Biochemist: The target is Structural maintenance of chromosomes protein 2-like from Trifolium medium, possibly just one domain of it.

Its sequence is: MQRKAREEVRRILEEQEKMSSELDEKMRKLDSWSRDLNKREVLTDQERQKLDEDKKKISCKLNFPN

The starting design is an 85-residue minibinder: SKKIKIKFAKALIILVKAIIKNAEKMIKLLKKALDILDDDDDDDDDDDDDDVEILEKGLKGKIRNLKEMIEELKKFLKILYKILD

Predicted starting complex, target first:
Amino acid sequence: MQRKAREEVRRILEEQEKMSSELDEKMRKLDSWSRDLNKREVLTDQERQKLDEDKKKISCKLNFPN
Amino acid sequence: SKKIKIKFAKALIILVKAIIKNAEKMIKLLKKALDILDDDDDDDDDDDDDDVEILEKGLKGKIRNLKEMIEELKKFLKILYKILD
Repeated sequence: MQRKAREEVRRILEEQEKMSSELDEKMRKLDSWSRDLNKREVLTDQERQKLDEDKKKISCKLNFPN
Repeated sequence: SKKIKIKFAKALIILVKAIIKNAEKMIKLLKKALDILDDDDDDDDDDDDDDVEILEKGLKGKIRNLKEMIEELKKFLKILYKILD
């Protein structure tokens, strides 16, 4: 293998390693944000159920603005 | 609320698309390196290029891993689009 070809491959691999570090950082951010979204989705469903139950109890006693 | 949930889902879609684009660019770089190595190996010397063969095998493995990651990210992207529905 020629020295110039070996140097070009090494240069490409150095660039790829830099991109790999950036990719890893984005993957960690994706995991963190996807967990946050999943928590918000679950909590919203639970809050909606609780509000419907509380609304049923309160509607007998109080006028409730929409 | 629903507005905040949609905003986060849209942000995640943008991030996933950026990751896929970066991974595809990395695959192009690795394929370029493989093309350079294949051109130099045409010299038909079959007894001492174990280091080049090991390097080529490693690069092909990296490309395979990146392709597999892209396929999983595409599945995740479909889930994110369903959340917007």

How does it sit?

Structural biologist: The structures and every shift in binding come from computation, not measurement. The binder's first helix lies along a helical stretch of the target, with binder Phe8 against target Leu37 and Arg40 at one end, and binder Ile36 against target Ala5, Glu8 and Val9 toward the other. From the second helix, Met69 meets target Leu23 and Phe76 meets target Leu30. This is our first baseline.

Biochemist: What does Phe76His do to the binder?

Structural biologist: It is predicted to weaken binding. Phenylalanine rests against target Leu30, whereas histidine finds no lasting partner, although binder Ile4 picks up target Arg40. A smaller, more polar ring probably suits the leucine less well.

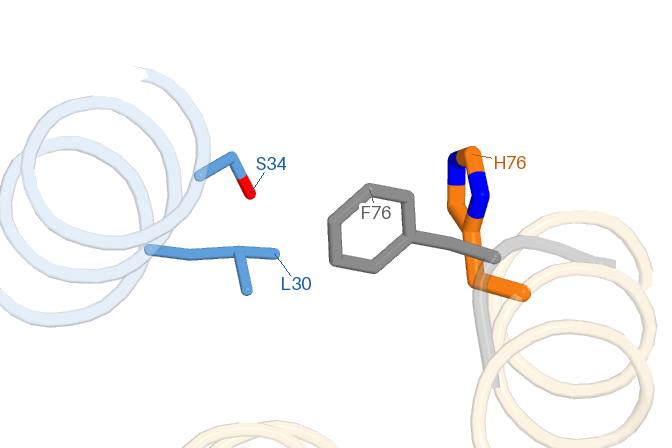
Phe76His near target Leu30 and Ser34, with the old side chain gray, the new one orange and target residues blue. The close-ups each come from a single predicted structure, whose polar contacts are dashed; only those that persist from model to model count as bonds in the text.

Biochemist: And Ala33Val, in the first helix?

Structural biologist: Predicted binding is about the same. Alanine touches target Ile12, and valine also reaches Val9 and Leu13. Meanwhile binder Leu29 gains target Gln16 and binder Leu37 loses target Val9, so gains and losses may cancel. Alanine stays.

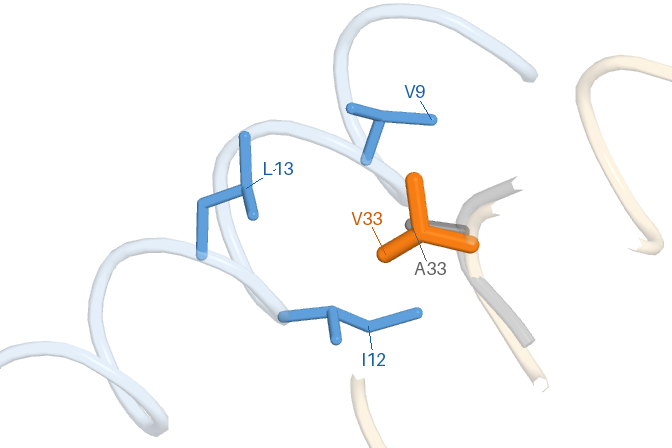
Ala33Val with target Val9, Ile12 and Leu13.

Biochemist: What about Ile19Met, in the same helix?

Structural biologist: This change is predicted to strengthen binding, and it enters the baseline. Both side chains lie among target Leu23, Lys26, Met27 and Leu30, but other contacts shift. Binder Asn22 gains a hydrogen bond to the backbone of the target's own Met19, binder Lys5 reaches target Leu43, and binder Met69 reaches target Ile58, while binder Val16 leaves target Leu30. Flexible, unbranched methionine may let the helices settle together more comfortably.

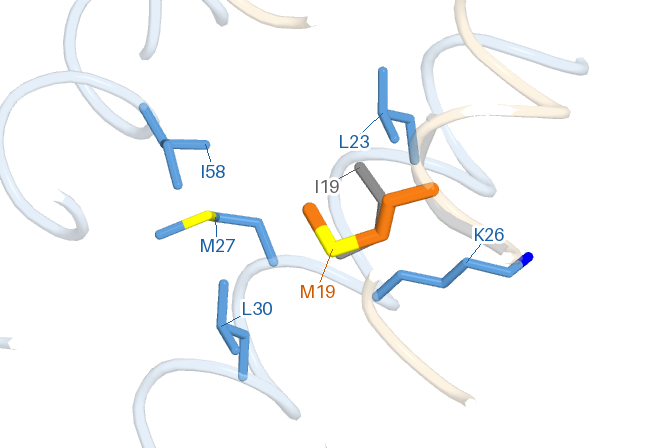
Ile19Met with target Leu23, Lys26, Met27, Leu30 and Ile58, the old binder overlaid on the new pose.

Biochemist: How does Lys32Gln compare with that baseline?

Structural biologist: It makes little difference to predicted binding and is not kept. This first-helix lysine forms a salt bridge with target Glu8 and leans on Ile12, while glutamine only grazes Ile12. The bridge may be worth little, as is common when water competes for the charges.

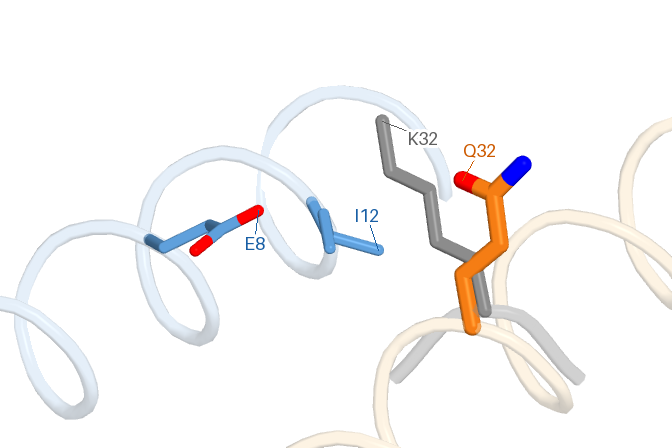
Lys32Gln beside target Glu8 and Ile12.

Biochemist: Lys75Glu reverses a charge on the second helix. What follows?

Structural biologist: Binding is predicted to hold level, so lysine remains. Either residue only brushes target Asp54, and the reversal brings no new contact.

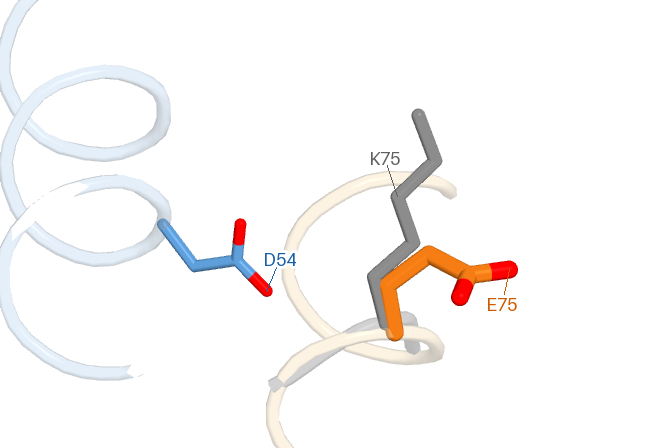
Lys75Glu beside target Asp54.

Biochemist: And Leu55Met, earlier in that helix?

Structural biologist: No real shift in binding is predicted. Leucine skims target Val9 and Leu13, and methionine skims only Val9, which suggests a peripheral position. The baseline stands.

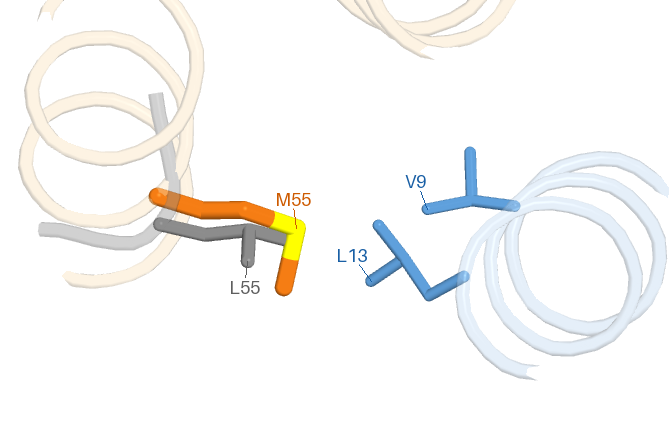
Leu55Met with target Val9 and Leu13.

Biochemist: What happens with Phe76Tyr?

Structural biologist: Tyrosine is predicted to strengthen binding, and it is carried forward with Ile19Met. In the preceding baseline, phenylalanine already sits between target Leu30 and another helical stretch bearing Leu51, Asp54, Lys55 and Ile58. Tyrosine keeps those neighbours, and binder Leu59 gains target Leu13. The hydroxyl may suit the charged rim of this hydrophobic site, though no specific new bond explains the gain.

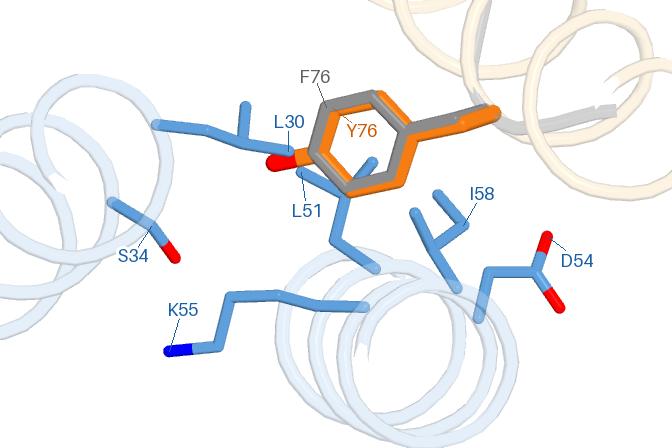
Phe76Tyr among target Leu30, Ser34, Leu51, Asp54, Lys55 and Ile58.

Biochemist: And Tyr76Gln?

Structural biologist: That is predicted to weaken binding greatly. Of tyrosine's contacts, only a faint touch on target Leu30 survives. Binder Met26, Leu29 and Leu59 also lose target Leu23, Gln16 and Leu13, respectively. A polar group apparently cannot replace the ring's broad surface.

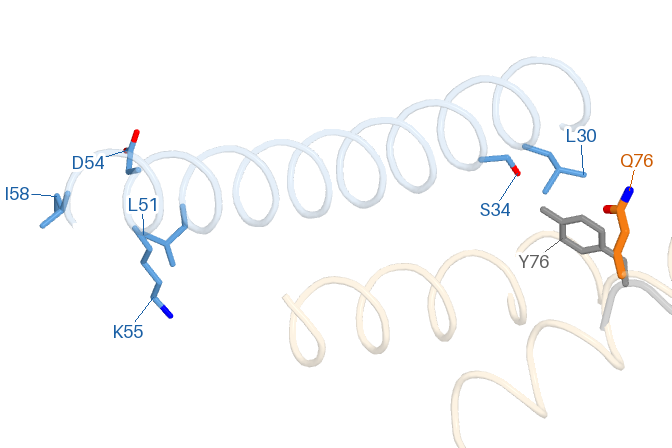
Tyr76Gln among target Leu30, Leu51, Asp54, Lys55 and Ile58.

Biochemist: What about Asp48Glu, in the binder's loop?

Structural biologist: Predicted binding is essentially unchanged. Neither acidic residue has a persistent contact with the target, and aspartate stays.

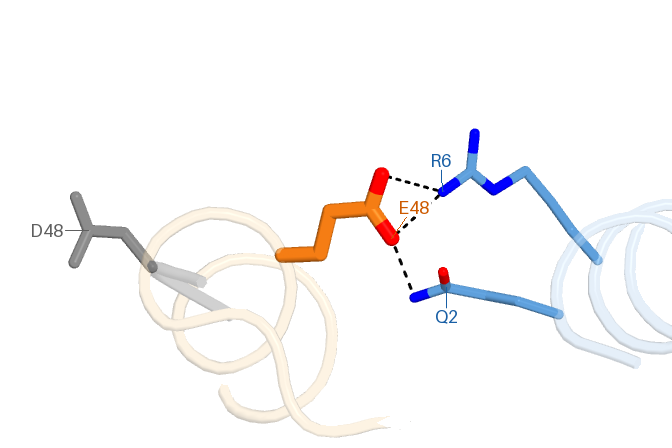
Asp48Glu with target Gln2 and Arg6, the old binder overlaid on the new pose.

Biochemist: How does the Tyr76Ile mutant fare?

Structural biologist: Weaker binding is predicted, so tyrosine is retained. Isoleucine holds target Leu51 and Asp54 but lets go of Leu30, Lys55 and Ile58. Some contacts form elsewhere, but others vanish, including the salt bridge from binder Lys5 to target Glu47. Though hydrophobic, isoleucine seems too short to span the site.

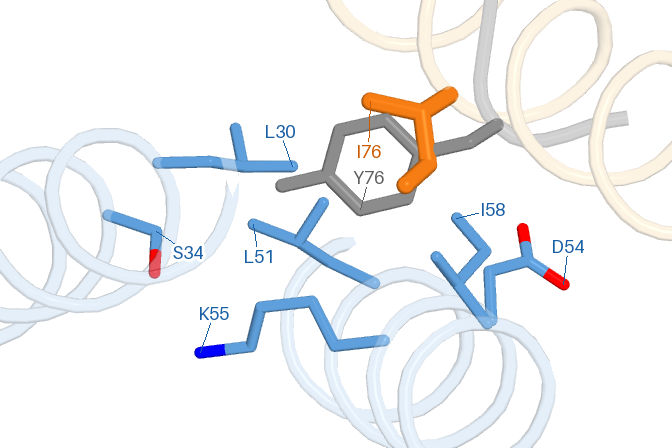
Tyr76Ile among target Leu30, Leu51, Asp54, Lys55 and Ile58.

Biochemist: And Met69Thr, also on the second helix?

Structural biologist: It is predicted to strengthen binding and joins the baseline. Methionine contacts target Leu23, Ile58, Lys61 and Leu62, while threonine keeps only Leu62. Nearby, binder Asn65 moves from target Phe64 to Pro65. A smaller residue might ease crowding, but the contacts alone do not explain the improvement.

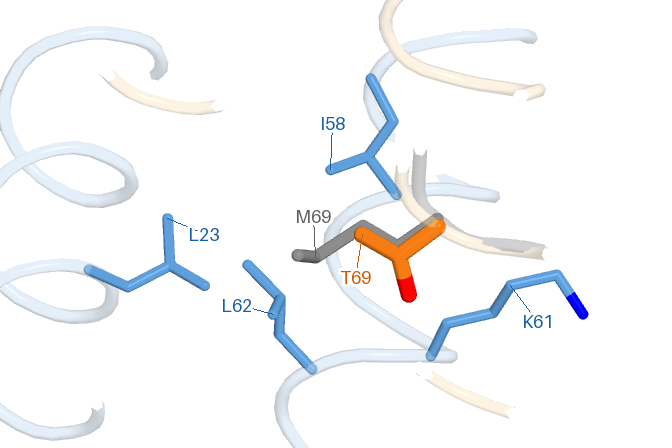
Met69Thr with target Leu23, Ile58, Lys61 and Leu62.

Biochemist: What does Lys32Gln do on this baseline?

Structural biologist: Again, predicted binding hardly moves, and lysine stays. The salt bridge to target Glu8 disappears and the contact with target Ile12 fades, supporting the idea that neither contributes much.

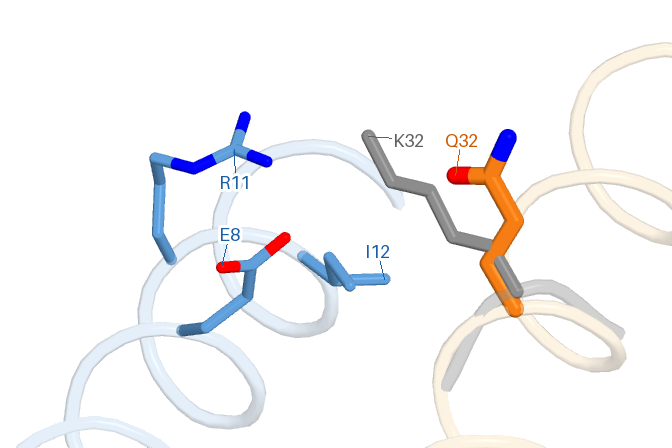
Lys32Gln with target Glu8, Arg11 and Ile12.

Biochemist: What about Glu72Met, in the second helix?

Structural biologist: The change is predicted to weaken binding sharply. Glutamate lies against target Lys57, close to the like-charged Asp54. Methionine removes that pairing of negative charges and contacts target Met27, Asp54 and Ile58, which looks attractive locally. Yet despite some gains elsewhere, binder Lys5 loses target Leu43 and its bridge to Glu47, and binder Ala18 loses target Lys26. Accommodating methionine may shift the whole binder unfavorably.

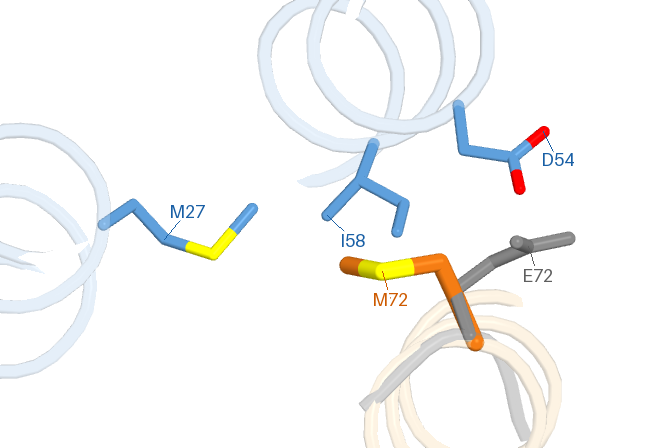
Glu72Met with target Met27, Asp54 and Ile58, the old binder overlaid on the new pose.

Biochemist: And Ala33Glu?

Structural biologist: Much weaker binding is predicted. Alanine now sits lightly against target Val9 and Ile12, whereas glutamate presses on Leu13. Since the hydrophobic valine is tolerated on the starting design, the likely cost is placing a charge against this nonpolar patch.

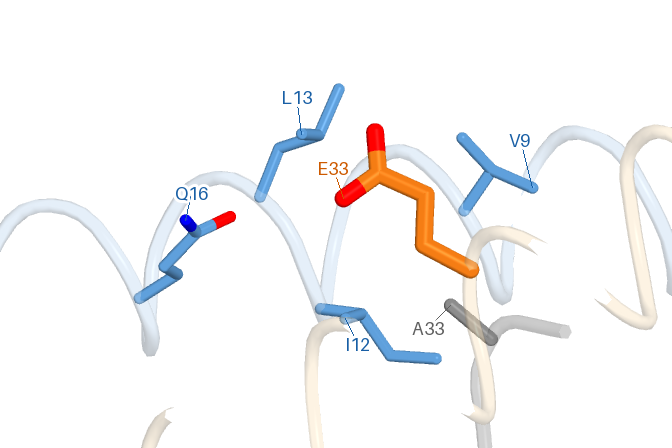
Ala33Glu with target Val9, Ile12, Leu13 and Gln16.

Biochemist: How does Lys75Arg turn out?

Structural biologist: Arginine is predicted to weaken binding substantially. Like lysine, it makes only glancing contact with target Asp54, but binder Met26, Leu29 and Asn65 lose target Leu23, Gln16 and Pro65, respectively. The local contacts do not explain this, especially with glutamate tolerated here on an earlier baseline.

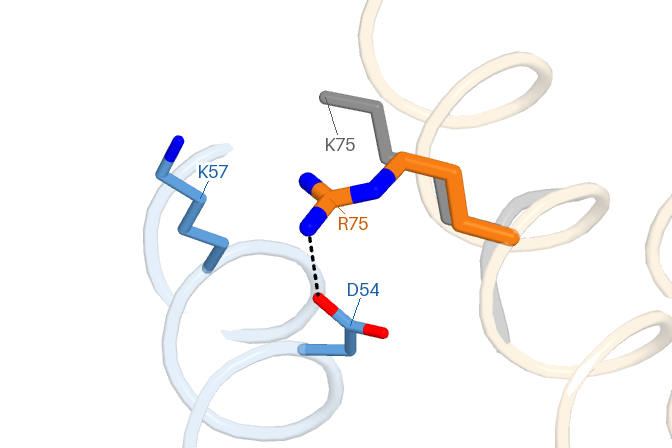
Lys75Arg beside target Asp54 and Lys57.

Biochemist: Met19Ile restores the binder's original residue. What is the result?

Structural biologist: A large weakening of binding is predicted, so methionine stays. The immediate target neighbours are the same, and binder Val16 regains target Leu30. However, binder Asn22 loses its hydrogen bond to the target Met19 backbone, while binder Ala18 and Asn65 lose target Lys26 and Pro65. That bond follows methionine in both directions, suggesting that side-chain shape here sets how the helix sits.

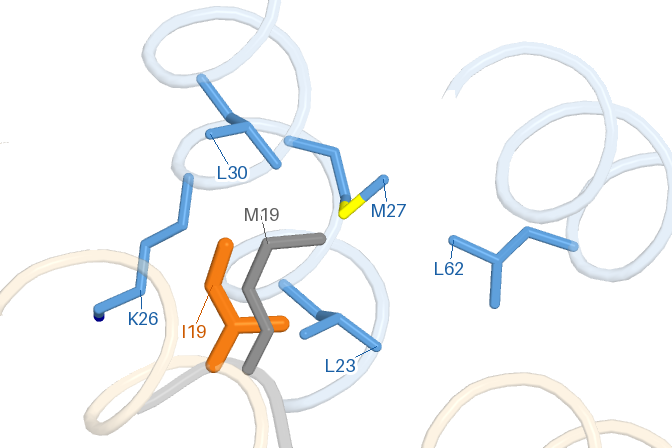
Met19Ile with target Leu23, Lys26, Met27, Leu30 and Leu62.

Biochemist: And Ile4Val, near the start of the first helix?

Structural biologist: Binding is predicted to stay much the same, and the change is not adopted. Isoleucine just reaches target Arg40, and valine grazes Arg40 and Val42, so neither appears to anchor the binder.

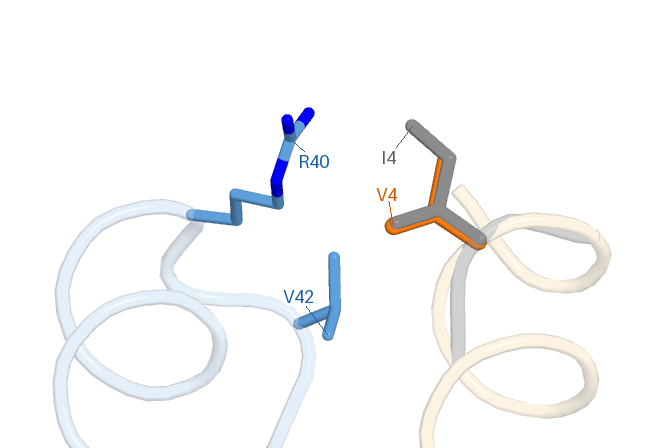
Ile4Val with target Arg40 and Val42.

Biochemist: Which design is best overall?

Structural biologist: The Ile19Met/Met69Thr/Phe76Tyr mutant, which is predicted to bind far more strongly than the starting design, with a confidently modelled interface.

Its sequence is: SKKIKIKFAKALIILVKAMIKNAEKMIKLLKKALDILDDDDDDDDDDDDDDVEILEKGLKGKIRNLKETIEELKKYLKILYKILD

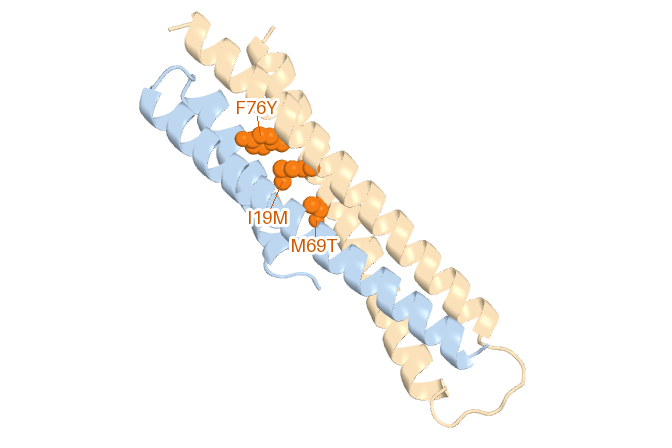
The final complex, with the target pale blue, the binder pale orange and the Ile19Met/Met69Thr/Phe76Tyr side chains as orange spheres.

Biochemist: So what does this target want from a binder?

Structural biologist: The predictions favor a long, mostly hydrophobic face built from both helices. On the first, binder Phe8, Leu15, Met19, Met26, Leu29 and Ile36 follow the target from Arg40 back to Ala5, with polar support from binder Lys5 and Asn22. On the second, binder Leu73, Tyr76, Ile79, Leu80 and Ile83 cover the region around target Leu51 and Ile58.

Among the binder residues compared, they favor flexible methionine at 19, compact threonine at 69 and a large aromatic ring at 76, preferably tyrosine, spanning target Leu30 and Leu51. Binder positions 4, 32, 48 and 55 tolerate the changes tried. The predictions argue against histidine, glutamine or isoleucine at 76, isoleucine at 19, glutamate at 33, methionine in place of Glu72, and arginine at 75.